# Point mutations in a nanobody designed against a NifU C-terminal domain protein

The target is the NIF system FeS cluster assembly NifU C-terminal domain-containing protein from Chloroflexota.

Target sequence: MGDNPPEFPVQEQMEALIGQLDSYISHYHGGGVEMLSFDGHTVRVRLGGACLGCPLSPVTLHGWVEGTIHQFFPNVVVLEEK

Starting nanobody, numbered sequentially along the chain: EVQLVESGGGLVQPGGSLRLSCAASGFDDDDIDYIGWVRRAPGKGEELVARIIAEYRLTSYADSVKGRFTISADISKNTAYLQMNSLRVEDTAVYYCAKARNLFAFDPDDFDYWGQGTLVTVSS

Folding the sequences together gives this model.
């Protein structure tokens, strides 16, 4: 019983979004994105993994991940942890 | 075999409301995941106004319609909806339902399947 129609499962929504991001990034670039925590206002992620020959810089990857999260959650703060 | 069928367009006065429907059929899996509404108005080109990932109710809106339009879905009916409130003359367009294969559908060109469109006219 994870869902309640008047209340949406924001945690599950963020997990699903980041899971889809991780699948795309790992398939095309060999790295990934891992959700470390989400409290409804701040999501903390870890970006990377081994990406030999991958052209994405850490700054570009962070911006892309943050930008995609903001399309669906415009008020969430995205923080990268190492 | 695959189909997206829009309905609900029509003539409405400024400030009025309309609800568009998009019935999906013939897809092998998630018929209504990655659904978007795109509009075409003379002289403005195509604009992606709203989209949804229905399984988790993830929604996104263009700034031009944010706060006025609401996208939703009924998975059991394979149908997505666009509730359009506070309509303006500038919202006059043909509205298309479209479906993509992944979450990276940020532009109309990213959508792979299209309906035939439904005309919305906002005029006094």
């Amino acid at each position: 019983m994870g869902d309640n129609p008047p209340e949406f499962p924001v945690q599950e929504q963020m997990e699903a979004l980041i899971g889809q991001l991780d699948s795309y990034i790992s398939h095309y670039h060999g790295g990934g994105v891992e959700m470390l925590s989400f409290d409804g206002h701040t999501v903390r992620v870890r970006l990377g993994g081994a990406c030999l020959g991958c052209p994405l810089s850490p700054v570009t990857l962070h911006g892309w991940v943050e930008g995609t999260i903001h399309q669906f959650f415009p008020n969430v703060v995205v923080l990268e942890e190492k | 075999e695959v189909q997206l069928v829009e309905s609900g367009g029509g003539l409405v006065q400024p400030g009025g409301s309309l609800r568009l429907s998009c019935a999906a059929s013939g897809f092998d899996d998630d018929d209504i995941d990655y659904i978007g509404w795109v509009r075409r108005a003379p002289g403005k080109g195509e604009e992606l106004v709203a989209r949804i990932i229905a399984e988790y109710r993830l929604t996104s809106y263009a700034d031009s319609v944010k706060g006025r339009f609401t996208i939703s879905a009924d998975i059991s009916k394979n149908t997505a909806y666009l509730q359009m409130n506070s309509l303006r003359v500038e919202d006059t367009a043909v509205y298309y339902c479209a479906k993509a294969r992944n979450l990276f559908a940020f532009d109309p060109d990213d959508f792979d399947y299209w309906g035939q469109g439904t005309l919305v006219t906002v005029s006094s």

All structures and outcomes reported here are predictions of a structural model, plausible but not checked by measurement.

1. The mutation F106Y, in the binder's CDR3, leaves computed binding about where it was. F106 rests against the target's Q71, and tyrosine keeps that contact while adding a hydrogen bond to the target's T68. The new bond may only repay the cost of taking a hydroxyl out of water. The starting design remains the running best.

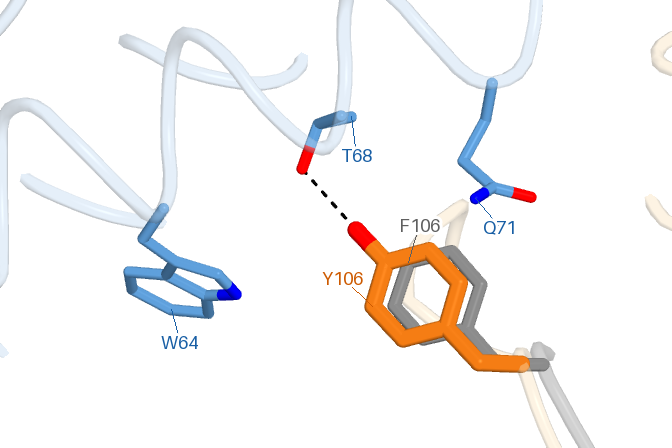
F106Y, with the old side chain in gray, the new one in orange, and target residues W64, T68 and Q71 in blue. These views use one predicted model apiece and draw its polar contacts as dashes; the text follows the consensus of the predictions, so the two can differ.

2. With F104W, also in CDR3, the mutant ranks about level with the running best and is not kept. Either ring lies against the target's L21, Y24 and W64, and elsewhere the binder's S60 gains contact with the target's Q71. The hydrophobic patch seems to have room for an indole without rewarding its extra surface.

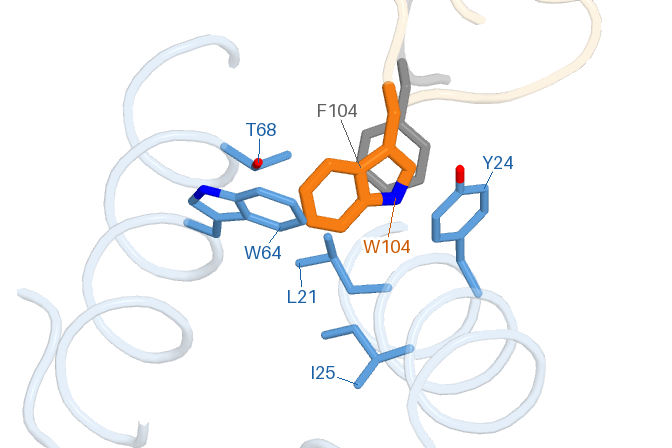
F104W among target residues L21, Y24, I25, W64 and T68.

3. The calculation is indifferent to L58I in CDR2, so leucine stays. Both isomers nestle among the target's Q13, L17, F72 and F73. This largely nonpolar site apparently accepts an aliphatic side chain of this size whichever way it branches.

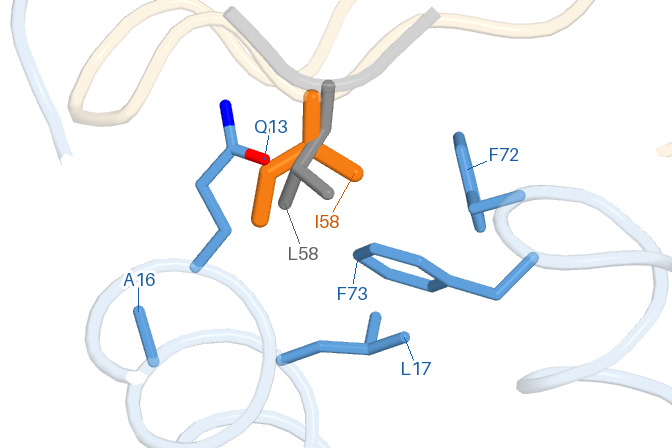
L58I with target residues Q13, A16, L17, F72 and F73.

4. R57S in CDR2 makes no appreciable difference to the modelled interaction and is set aside. R57 forms a backbone hydrogen bond to the target's Q13, whereas serine only grazes the target's F8 and Q13. Neither that bond nor the positive charge appears essential in this design.

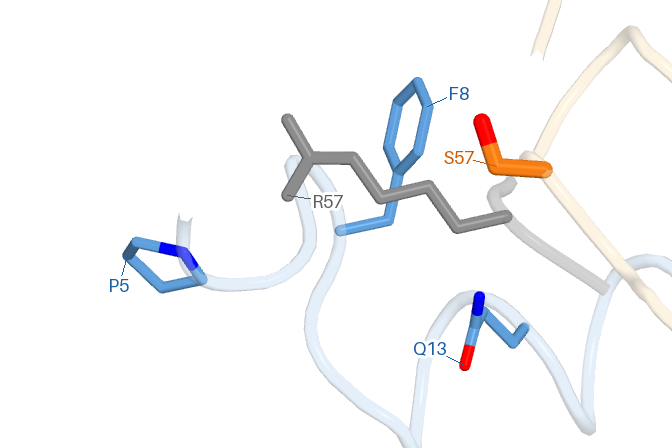
R57S beside target residues P5, F8 and Q13.

5. The CDR2 mutant T59A is, by the model, about as likely to bind as the running best, which stays in place. Threonine brushes the target's Q71 and F72, and alanine brushes only F72. With so little contact to begin with, trimming the side chain probably has little to take away.

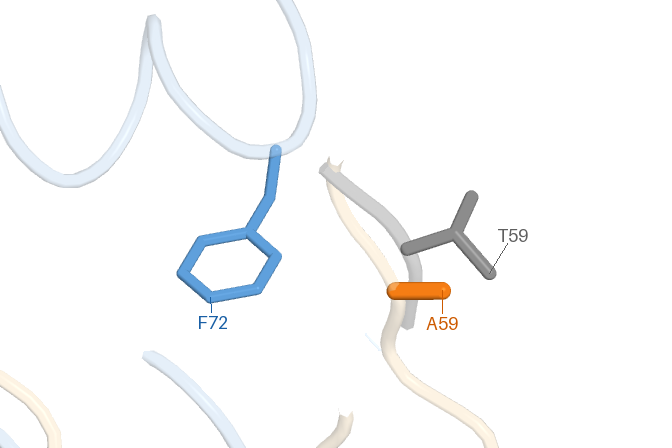
T59A and the target's F72.

6. Y56K in CDR2 is strongly disfavored by the calculation and is discarded. Y56 lies against the target's A16 and makes a backbone hydrogen bond to its Q13. With lysine the model finds no reliable placement for the binder, so the new contacts cannot be described. One plausible reading is that a charged side chain sits poorly on the nonpolar helix surface around A16.

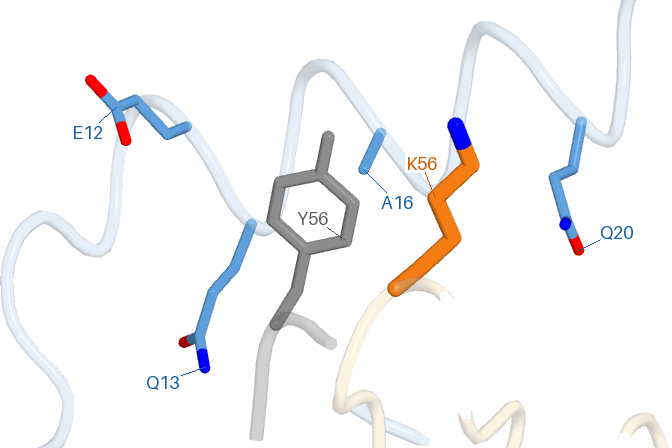
Y56K with target residues E12, Q13, A16 and Q20.

7. Computed binding holds steady with T59M in CDR2, and the starting design is still the running best. Like threonine, methionine only skims the target's Q71 and F72, although the binder's neighboring S60 now leans on Q71. Since neither shortening nor lengthening it has much effect, the side chain at position 59 looks peripheral.

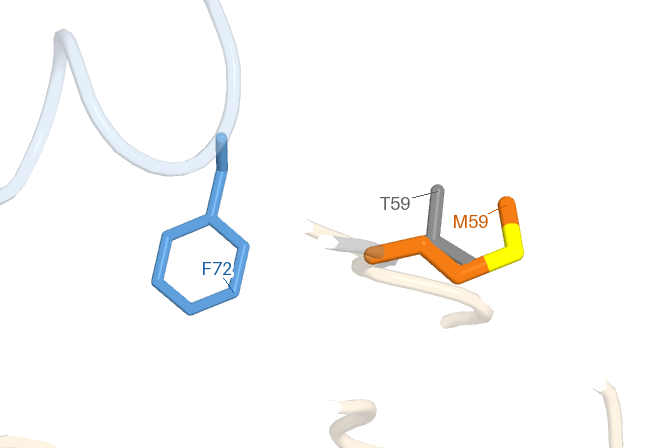
T59M next to the target's F72.

8. With Y34D in CDR1, the modelled interaction gets much stronger, and this mutant becomes the running best. Y34 hydrogen-bonds to the target's Q20, while aspartate has no lasting contact with the target. Elsewhere, the binder's Y56 and S60 gain contact with the target's E12 and Q71, respectively, and its N102 forms a hydrogen bond to the target's Y24. The binder's F106 loses contact with Q71. The benefit thus seems indirect: removing a bulky ring may let the other loops settle more closely, though an effect of the added charge cannot be excluded.

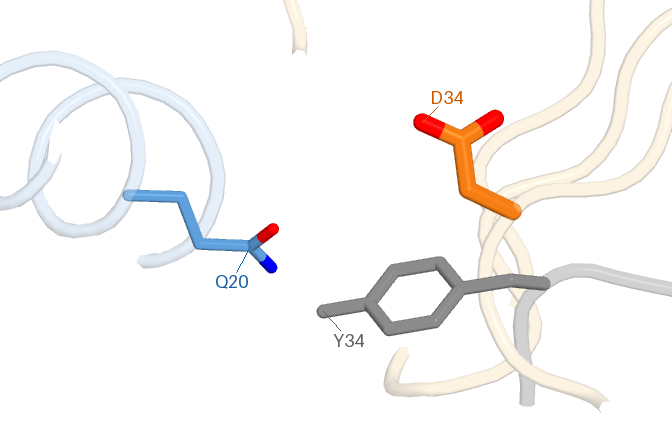
Y34D and the target's Q20.

9. Made on the Y34D background, the CDR2 mutation Y56F ranks about the same and is not carried forward. Phenylalanine preserves the contacts with the target's F8 and A16 and the backbone hydrogen bond to its Q13, giving up only the contact with its E12. The tyrosine hydroxyl therefore appears dispensable.

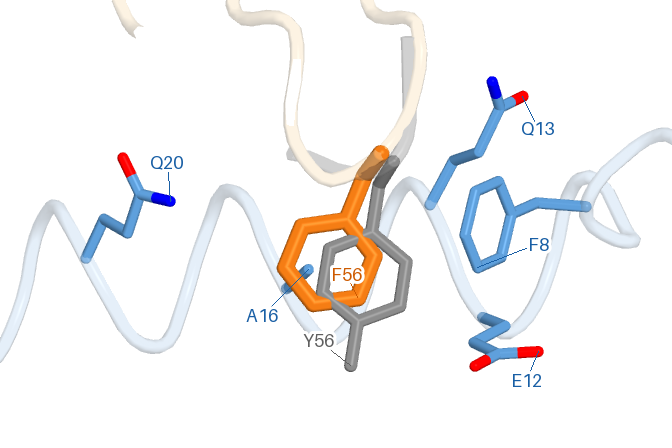
Y56F among target residues F8, E12, Q13, A16 and Q20.

10. Y56M is neither favored nor disfavored by the calculation, so tyrosine stays. Methionine retains the backbone bond to the target's Q13 and the contact with A16, but trades the target's F8 and E12 for L17 and Q20. A ring is evidently optional. Set beside the lysine result, which comes from the earlier background, this suggests that position 56 needs a sizable, uncharged and mostly nonpolar side chain.

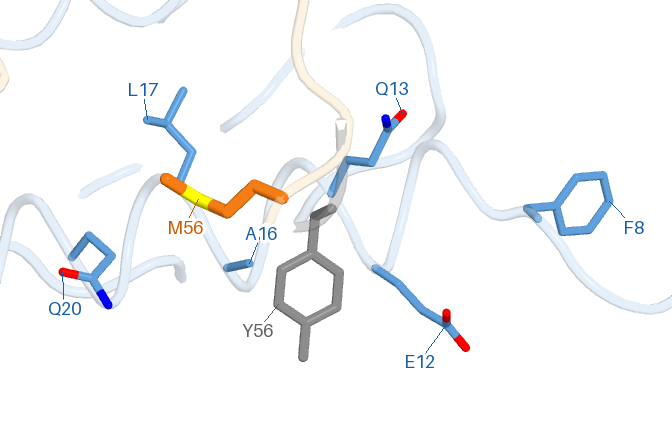
Y56M with target residues F8, E12, Q13, A16, L17 and Q20.

11. Computed binding goes down sharply with R51L in CDR2, and the mutation is dropped. Arginine hydrogen-bonds to the target's Q71 and lies against its F72, whereas leucine scarcely reaches F72. The binder shifts, bringing its L103, F104 and F106 against the target's H27, Q20 and Y24, respectively. Its N102 loses both hydrogen bond and packing with Y24, and L103 leaves Q20. Arginine's long chain and polar tip probably help fix the binder's orientation in a way that the shorter leucine cannot.

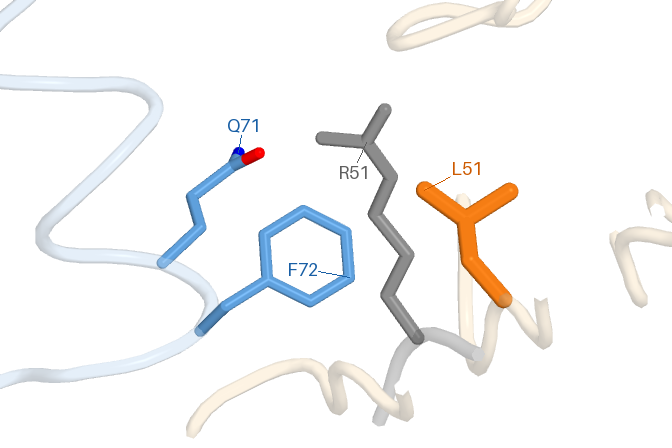
R51L beside target residues Q71 and F72.

12. The CDR2 mutant I53Y ranks far lower than the running best and is rejected. Isoleucine sits against the target's F72, while tyrosine instead contacts and hydrogen-bonds to the target's Q20. The binder's R57 also loses its backbone bond to the target's Q13, though R57S lost that bond without penalty. The likelier cause is that the larger side chain does not fit beside F72, and a polar contact with Q20 is a poor substitute.

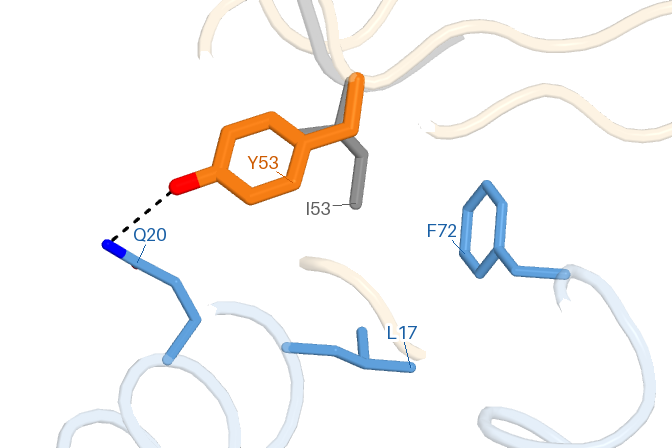
I53Y with target residues L17, Q20 and F72.

13. L103I in CDR3 makes the design more likely to bind, by the model, and joins Y34D in the running best. Leucine contacts the target's Q20 and L21, while isoleucine contacts L21 and Y24. Elsewhere, the binder's Y56 loses touch with the target's E12. Branching closer to the backbone seems to exchange a polar neighbor for an aromatic one, a better match for an aliphatic side chain.

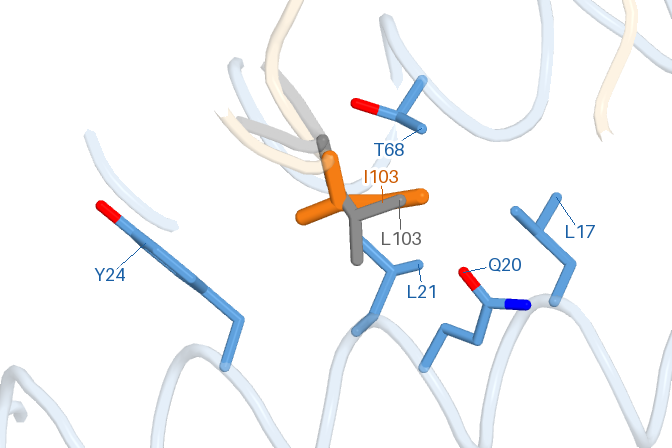
L103I among target residues L17, Q20, L21, Y24 and T68.

14. At the same position, I103R makes the modelled interaction much weaker, so isoleucine is retained. Arginine leaves the target's L21 and Y24 to lie against and hydrogen-bond with its Y28. The binder moves, and its F104 picks up the target's Q20 and T68. The binder's R57 loses its contact with the target's F8 and its backbone bond to Q13, and the binder's N102 no longer bonds to Y24. The hydrophobic patch probably cannot accommodate a long, charged side chain.

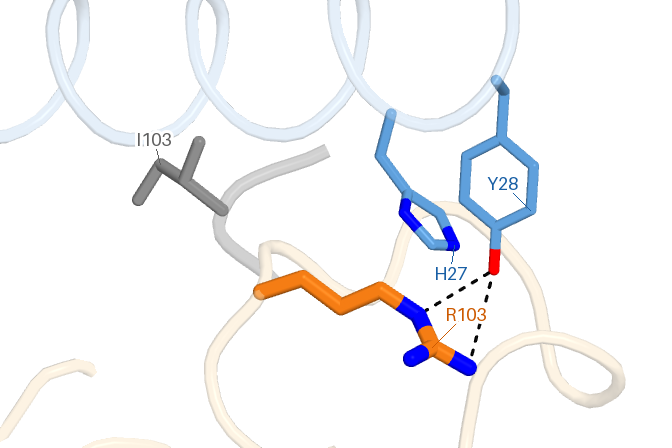
I103R with target residues H27 and Y28, the old binder superimposed on the new pose.

15. The calculation heavily disfavors A105Q in CDR3, leaving the running best unchanged. Alanine makes a backbone hydrogen bond to the target's Q71, but glutamine holds no stable contact. The losses spread: the binder's L58 parts from the target's L17, and the target's Y24 loses its hydrogen bond with the binder's N102 and its contact with I103. Glutamine has the same backbone groups as alanine, so its bulk presumably disturbs how the loop sits.

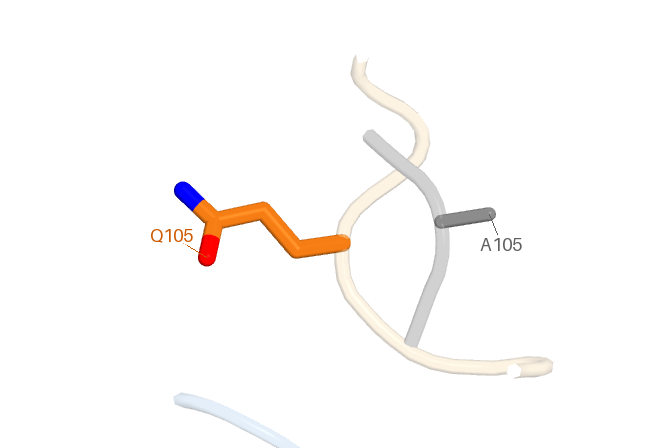
A105Q, with no target residue near enough to be drawn.

16. D33Y in CDR1 produces no real change in rank and is not adopted. Neither aspartate nor tyrosine keeps a persistent contact with the target. The binder's adjacent I32 comes to rest against the target's Q20, without evident benefit.

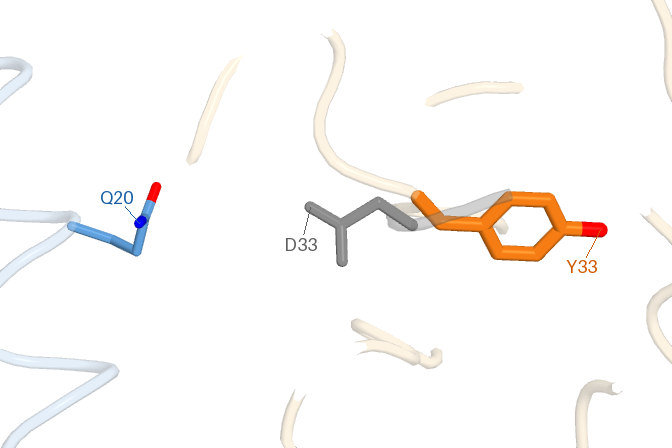
D33Y and the target's Q20.

17. With D33S, computed binding stays essentially level and the running best stands. Serine, like aspartate, makes no sustained target contact, although the binder's R57 gains a hydrogen bond to the backbone of the target's P6. Tolerance of acidic, aromatic and small polar residues suggests that position 33 contributes little to the interface.

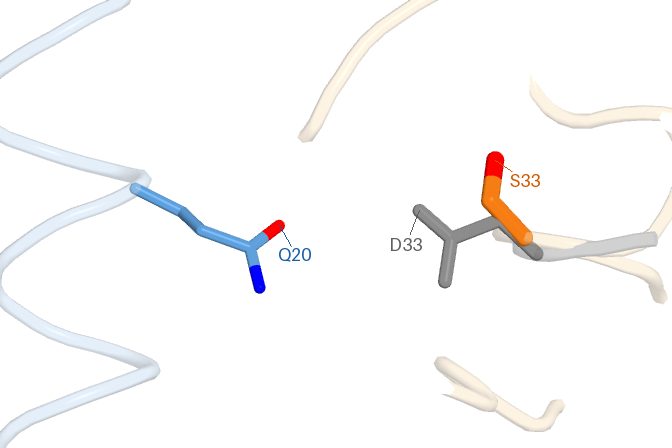
D33S shown with the target's Q20.

The best design overall carries Y34D and L103I. It ranks far higher than the starting nanobody, and its interface is predicted with moderate confidence.

Final sequence: EVQLVESGGGLVQPGGSLRLSCAASGFDDDDIDDIGWVRRAPGKGEELVARIIAEYRLTSYADSVKGRFTISADISKNTAYLQMNSLRVEDTAVYYCAKARNIFAFDPDDFDYWGQGTLVTVSS

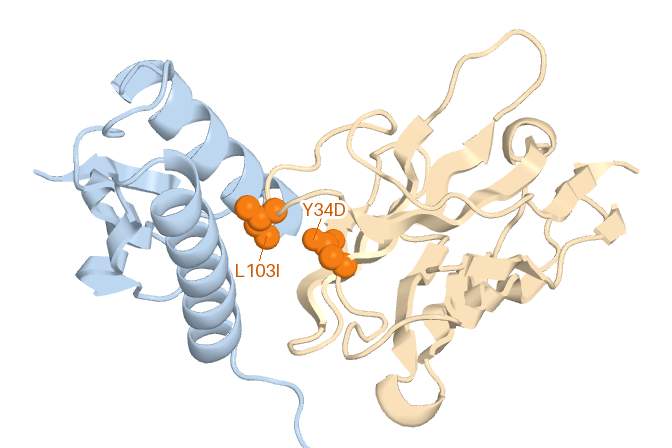
The final complex, with the target in pale blue, the binder in pale orange, and the side chains changed by Y34D and L103I as orange spheres.

Against this target, the predictions favor a largely nonpolar interface carried by CDR2 and CDR3. In CDR2, the binder's R51, I53, L58 and S60 gather around the target's F72. Position 51 does better with arginine, which also reaches the target's Q71, than with leucine. Position 53 prefers a compact aliphatic residue to tyrosine, and 58 takes leucine or isoleucine. Position 56, over the target's A16, accepts tyrosine, phenylalanine or methionine.

In CDR3, the model favors isoleucine at 103 and accepts either phenylalanine or tryptophan at 104, both positions covering the target's L21 and Y24. The binder's N102 hydrogen-bonds to Y24, a bond that appears with Y34D and vanishes in several strongly disfavored mutants, though its own contribution is not isolated. A small residue at 105 seems to preserve the backbone bond to the target's Q71, and the binder's F106 lies against the target's W64, G67 and T68. In CDR1, aspartate is much preferred to tyrosine at 34 despite making no lasting contact.

The predictions argue against positive charges at binder positions 56 and 103 and against extra bulk at 53 and 105, while the substitutions tried at 33, 57 and 59 matter little. They also give no reason to pursue a hydrogen bond for its own sake: the new bonds made by Y106, Y53 and R103 bring no gain, and where they replace nonpolar packing, computed binding falls steeply.